Scientist: The target is an AraC family ligand binding domain-containing protein from Bacteroidaceae.

Target sequence: MTRLPRHRVSDISETGIRLRLFSPDNIRETPVNYVHQDDYYIFGFIESGTCNIRIDFKDYELAVNKTALILPGQVHCFTHSDQLSAYLLMIDSVFVEETSQRAFEQYTLTSQLICLSPQQQFSIAAITSSP

Starting minibinder: MSREEEEEIARAFLRLFSKIAEKFRSGKLSAEKALFAIQFLGTFFSALLSHSSSSSSESLSVFSLYYFLRKELEEEIERERRRR

Predicted structure:
């Protein structure tokens, strides 16, 4: 049995917060397409395009009208993308106390994806477009 | 989302915002990065509440803390720009 890769927020300064940008023009930053888990939370937002992701053996299609929360230890991988422009906000699990971890876990049992209104989609685009 | 789930999630966001503020005030997180994080998380929380039929006092506290921190961070960023 092959061990599952586990990614950490590796930052010597220990900010514990990282933003990654995926875009069609940036071939050096591509979604992770192998099965893995992380030691951090991922809040994923789609700016444009689409992608498919498998989380805990369930397949999801993401687009601009949806966002995702991926928990530490959730097994996932990106399976396909099409003209994807997206942001991942990664928060080290040390930022989240155990009682809060249980709250996020309970939420994801009922919903892995969250639908965004047009106004919420615009708010995210404004944040990422600011100089 | 039930009211109990909403209250638990709201408490989680309160703690997360407080932790981000703590890192900023101790100098371990820049004002720009802290503002970016709270804005993304605030939008996420707002989206979560769109699927709720009620708001709890905890959810109102999340928005109050969000706006307070956003103002504090925006003022600090403006202060840093003026020093140049």
């Amino acid at each position: 049995m092959t061990r599952l890769p586990r990614h950490r927020v590796s930052d010597i300064s220990e900010t514990g917060i990282r933003l990654r940008l995926f875009s069609p023009d940036n071939i050096r930053e591509t979604p992770v397409n192998y099965v893995h888990q992380d030691d951090y939370y991922i809040f994923g937002f789609i700016e444009s395009g689409t992608c498919n992701i498998r989380i805990d053996f369930k397949d999801y299609e993401l687009a601009v009208n949806k966002t995702a929360l991926i928990l530490p230890g959730q097994v996932h991988c990106f399976t396909h993308s099409d003209q994807l422009s997206a942001y991942l906000l990664m928060i080290d699990s040390v930022f989240v106390e155990e009682t809060s971890q249980r709250a996020f876990e309970q939420y994801t049992l009922t919903s892995q994806l969250i639908c965004l209104s047009p106004q919420q989609q615009f708010s995210i685009a404004a944040i990422t477009s600011s100089p | 989302m039930s009211r109990e789930e909403e209250e638990e999630i709201a408490r989680a966001f309160l703690r997360l915002f407080s932790k981000i503020a703590e890192k900023f005030r101790s100098g371990k997180l820049s004002a720009e990065k802290a503002l970016f994080a709270i804005q993304f998380l605030g939008t996420f929380f707002s989206a979560l509440l769109s699927h709720s039929s009620s708001s709890s006092s905890e959810s109102l506290s999340v928005f109050s803390l969000y706006y307070f921190l956003r103002k504090e961070l925006e003022e600090e960023i403006e202060r840093e720009r003026r020093r140049r």

Colleague: The structures and their effects on binding are computed estimates, untested by experiment.

Scientist: Is the binder's A12Q variant better, worse or a tie?

Colleague: Far worse, by prediction. A12, in the binder's first helix, rests against target S100 and F104, and with glutamine there the binder has no reliable placement. A longer, polar side chain may not fit where a methyl group does.

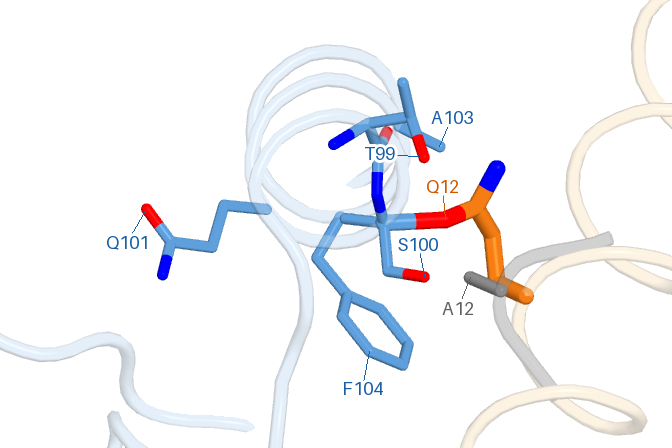
A12Q near target S100 and F104, with the old side chain gray, the new one orange and target residues blue. The close-ups each come from a single predicted structure, whose polar contacts are dashed; the discussion ignores those that don't recur across predictions.

Scientist: After F13Y/L16Y/K19M/A47M, how well does it bind?

Colleague: Probably much less well. Binder Y13 keeps target F104, Y16 trades target F95 for F43 and V96, M19 adds target I17, and M47 packs into the target around F45 and I124. Meanwhile binder R15 loses its hydrogen bonds to target T99 and S100. The extra bulk may displace the first helix, but no single mutation can be blamed.

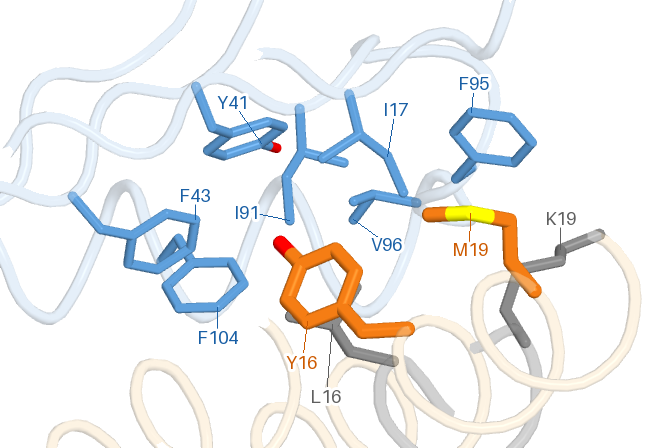
L16Y and K19M with target I17, F43, I91, F95 and V96.

Scientist: How does A12L/F13M/K23S/F40Y alter the interaction?

Colleague: It is predicted to be greatly diminished, with no dependable binding arrangement. In the reference, still the starting design, A12 and F13 touch target F104, K23 lies on target F95, and F40, in the second helix, fills a hydrophobic patch including target F45, Y87 and L89. Crowding at position 12 is one possible cause among several.

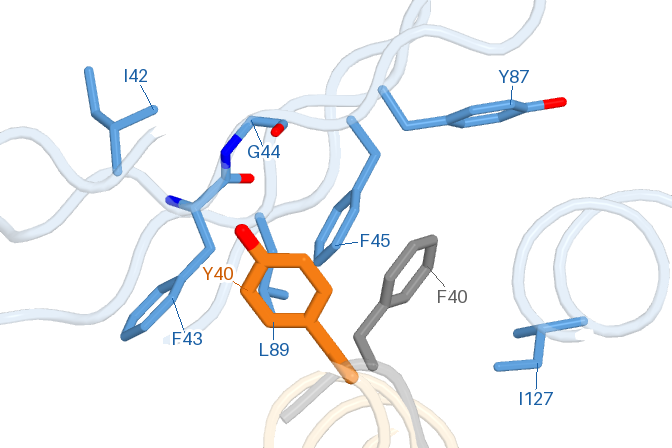
F40Y, overlaid on the reference's pose, near target F45, Y87 and L89.

Scientist: Does H51I make the binder less sticky?

Colleague: Yes, less sticky in the prediction. H51, in the second helix, only grazes target I114 and C115. Isoleucine packs against target Y107, but binder S46 and S50 each lose a hydrogen bond to target Q120. The new hydrophobic contact may not repay that loss.

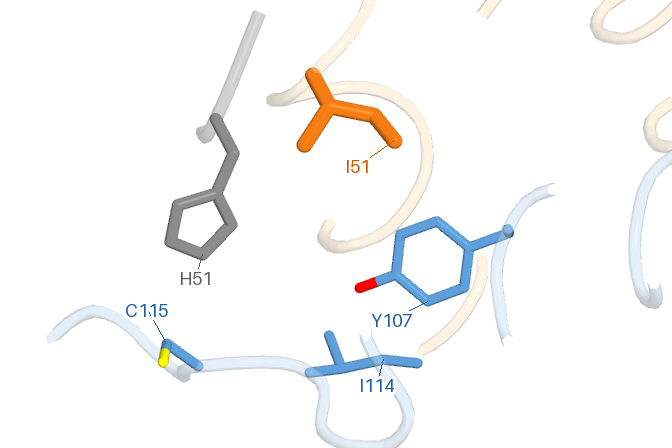
H51I with target Y107, I114 and C115.

Scientist: Does E8S/F13L/K19I/F40W make a better binder?

Colleague: No, it is predicted to be far worse. Binder S8 gains a hydrogen bond with target S100 involving the backbone, and I19 keeps target F95. However, L13 scarcely reaches target F104, W40 loses target L89 and T128, and binder R15 gives up its hydrogen bonds to target T99 and S100. Any of these could contribute.

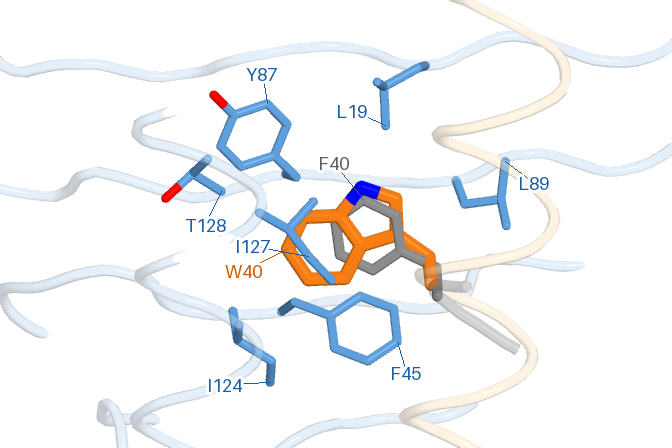
F40W with target F45, Y87, L89, I124 and I127.

Scientist: Where does I9W/A12L/I20F/F40W stand against the reference?

Colleague: Far worse, as modeled. Binder W9 reaches target L69 and Y107, L12 reaches V96, F20 stays on I17, and W40 shifts toward F43. Yet binder F13 comes off target F104, and R15 again loses its hydrogen bonds to target T99 and S100. Together, the larger side chains may keep the helices from seating properly.

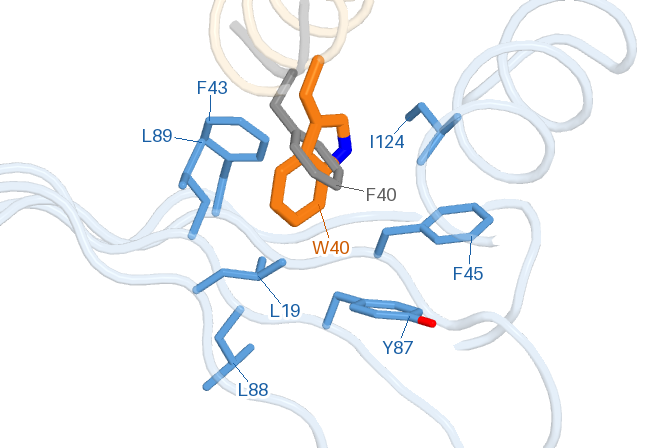
F40W with target L19, F43, F45, Y87 and L89.

Scientist: How well does it bind with M1L?

Colleague: Probably less well. Either residue at the binder's N-terminus lies against target Y107, but elsewhere binder I9 loses target F104, L16 loses F95, and S50 loses its hydrogen bond to Q120. The local contact doesn't explain why the effects spread so far.

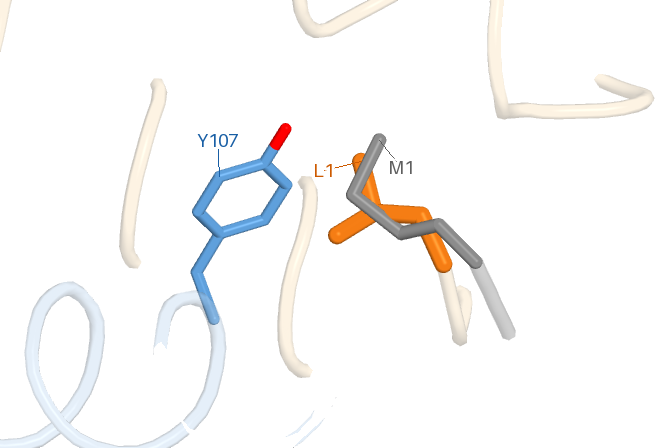
M1L beside target Y107.

Scientist: What does R15Q/L16M/F40L/A47K do to the interaction?

Colleague: It is expected to diminish it, and the binder docks differently. Binder Q15 loses arginine's salt bridge to target E97, while M16 keeps target I91 and F95. L40 moves to target I17, R18 and L19, and binder K47 forms a salt bridge with target E47. That new charge pair might encourage the shift, though the mutations can't be separated.

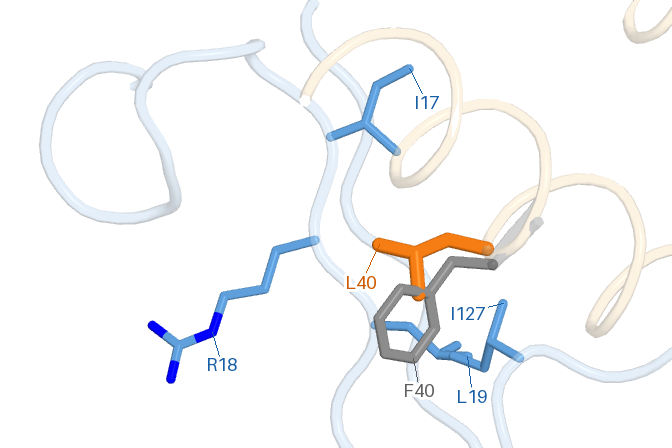
F40L, with the old binder overlaid on the new pose, near target I17, R18 and L19.

Scientist: Is the binder less sticky with F13Y alone?

Colleague: No, about equally sticky by prediction. Both rings pack against target F104, so the added hydroxyl seems tolerated, although binder S46 loses a hydrogen bond to target Q120 and L48 loses target I114. The reference keeps phenylalanine.

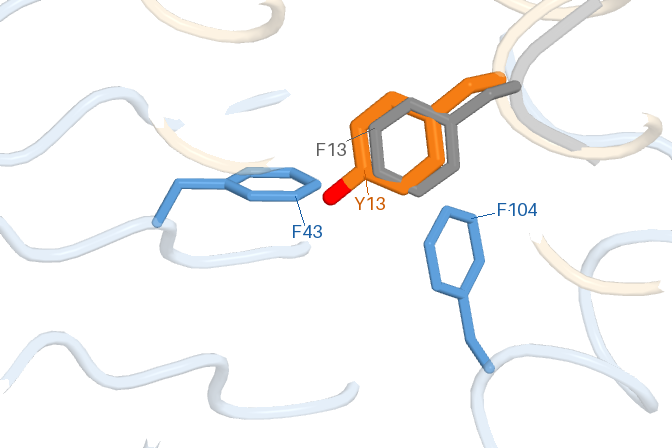
F13Y with target F43 and F104.

Scientist: Is A12R/L41K/T43P/A47V an improvement?

Colleague: No, it is predicted to be far worse, with no credible docking. Arginine replaces the binder's small A12, lysine puts a charge where L41 meets hydrophobic target F43 and L89, and proline may disrupt the second helix where T43 touches target I124. Valine also enlarges binder A47. There are too many hazards to single one out.

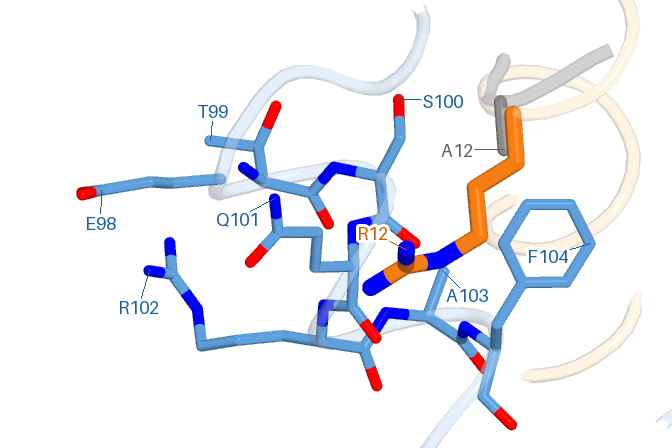
A12R, overlaid on the reference's pose, near target S100, A103 and F104.

Scientist: Better, worse or a tie for E32R?

Colleague: Better, in the prediction. E32, in the second helix, has no stable contact with the target. Arginine hydrogen-bonds to the backbone of P131, the last residue of this target sequence, and binder T43 gains packing against target Q120. A long, positive donor plausibly suits that chain end better than an acid. This variant becomes the reference.

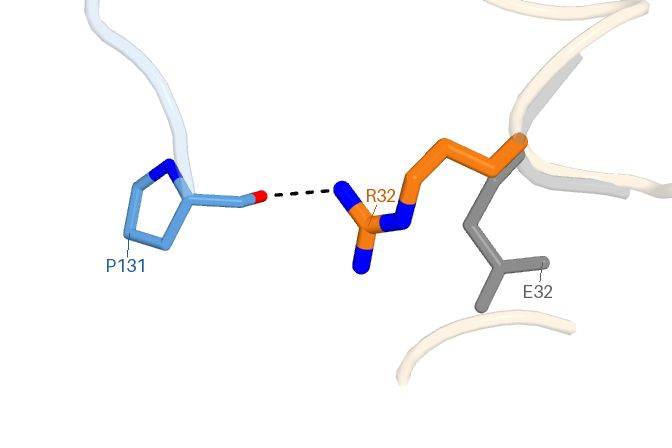
E32R beside target P131.

Scientist: With R32 in place, how well does it bind after F40L?

Colleague: Probably better. Binder F40 spreads across target L19, F45, Y87, I124, I127 and T128, whereas leucine concentrates on F45 and L89. Binder E8 also gains hydrogen bonds with target T99 and S100, while A12 loses S100 and K23 loses F95. A smaller hydrophobic residue may let the binder settle more comfortably, a benefit hidden when it came with other mutations. The reference now carries E32R/F40L.

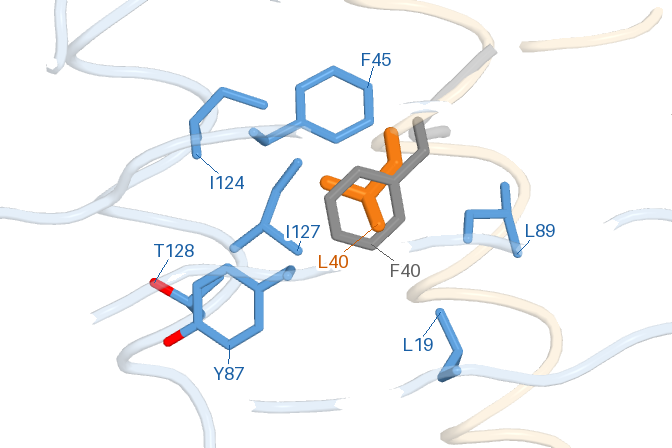
F40L with target F45, Y87, L89 and I127.

Scientist: How does E8H change the interaction?

Colleague: It leaves the predicted interaction about as strong. In the first helix, histidine gives up glutamate's side-chain hydrogen bonds to target T99 and S100, but keeps the packing on T99 and the backbone hydrogen bond with S100. The acid seems dispensable, though E8 stays in the reference.

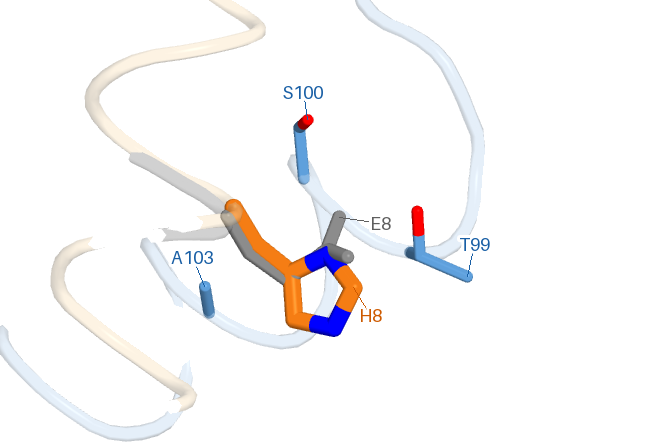
E8H with target T99, S100 and A103.

Scientist: Does R15M cost any stickiness?

Colleague: No, it is expected to be about as sticky. Binder R15 forms a salt bridge with target E97, whereas methionine merely brushes target F95. Binder E8 also loses a hydrogen bond to target S100. Perhaps water competes for that charge pair, leaving little net benefit. The reference is unchanged.

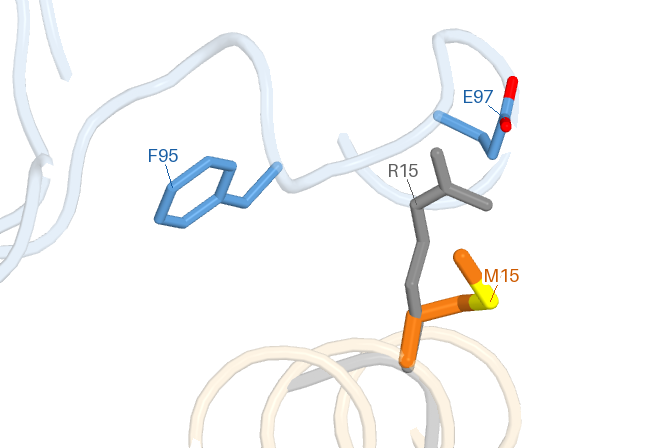
R15M with target F95 and E97.

Scientist: Does A12P make it a better binder?

Colleague: No, a worse one, as modeled. Proline keeps alanine's contact with target F104 and adds S100, but binder M1 loses target Y107 and E8 loses target T99. Proline cannot donate a helical backbone hydrogen bond, so it may distort the start of the first helix.

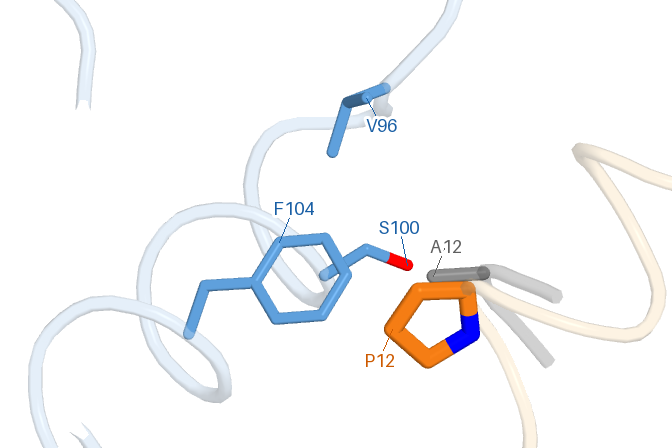
A12P with target V96, S100 and F104.

Scientist: How would you label E5I/E8H/R15Q/H51Q?

Colleague: Predicted to be better. Binder E5 only skims target A103 and Q106, while isoleucine packs on both. H8 retains the backbone hydrogen bond with target S100. Q15 replaces the salt bridge with hydrogen bonds to target E97, including its backbone, and Q51 hydrogen-bonds to target Y107. Binder I9 also gains target Y107, and L16 gains V96. E8H alone was a tie, which points toward the other mutations or the combination. All four enter the reference.

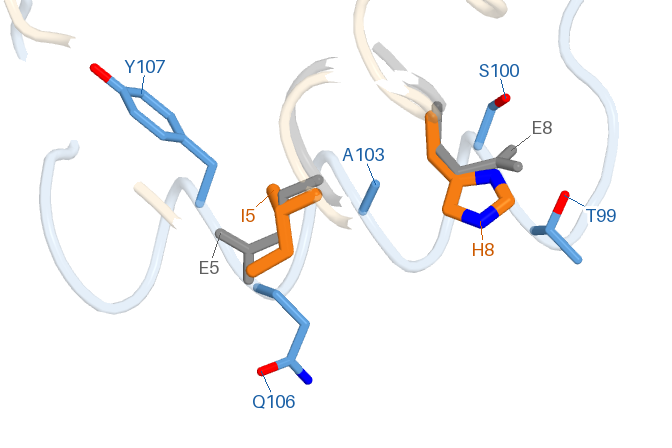
E8H and E5I with target T99, S100, A103 and Q106.

Scientist: And how well does it bind after A37S?

Colleague: Probably about as well as before. Both small residues pack against target L89 from the second helix, and the hydroxyl finds no new partner on the target. Alanine stays.

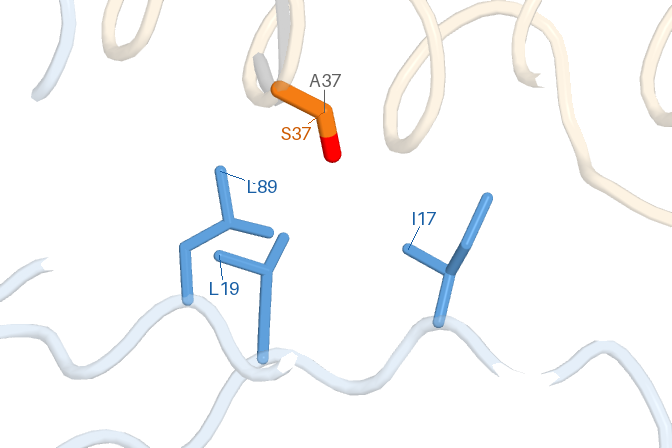
A37S with target I17, L19 and L89.

Scientist: Which design is best overall?

Colleague: The one carrying E5I/E8H/R15Q/E32R/F40L/H51Q. It is predicted to bind far better than the start, with a confidently modeled interface.

Final sequence: MSREIEEHIARAFLQLFSKIAEKFRSGKLSARKALFAIQLLGTFFSALLSQSSSSSSESLSVFSLYYFLRKELEEEIERERRRR

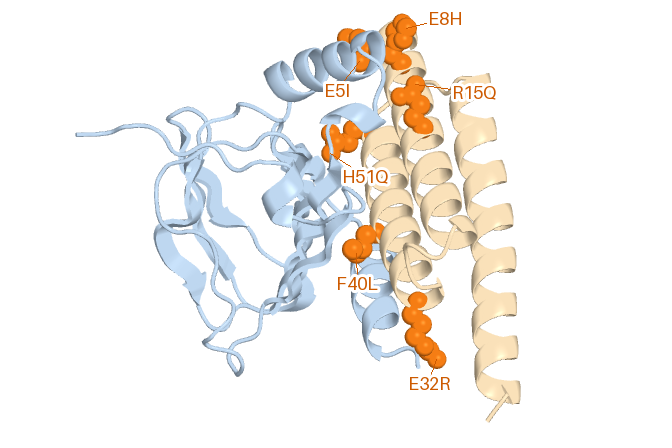
The final complex, with the target pale blue, the binder pale orange and the changed side chains as orange spheres.

Scientist: So what does this target want from a binder?

Colleague: The predictions favor two helices presenting well-fitted hydrophobic side chains. On the first, binder I5, I9, A12 and F13 cover the target helix around A103, F104 and Y107, while L16 meets target I91 and V96. Position 12 does best as alanine, and position 13 accepts phenylalanine or tyrosine. On the second, binder F36, L40, L41, F44 and L48 cover a surface that includes target F43, F45, L89, I114 and I127. Leucine is preferred to phenylalanine at position 40, and position 37 takes alanine or serine.

Around that core, the predictions favor hydrogen bonds: binder R32 to target P131, S46 to Q120, and, as part of a combination, Q15 to E97 and Q51 to Y107. Positions 8 and 15 need no charge. The models argue against glutamine or proline at binder position 12, isoleucine at 51, leucine at 1, and enlarging several interface residues at once. Touching more of the target does not by itself improve predicted binding.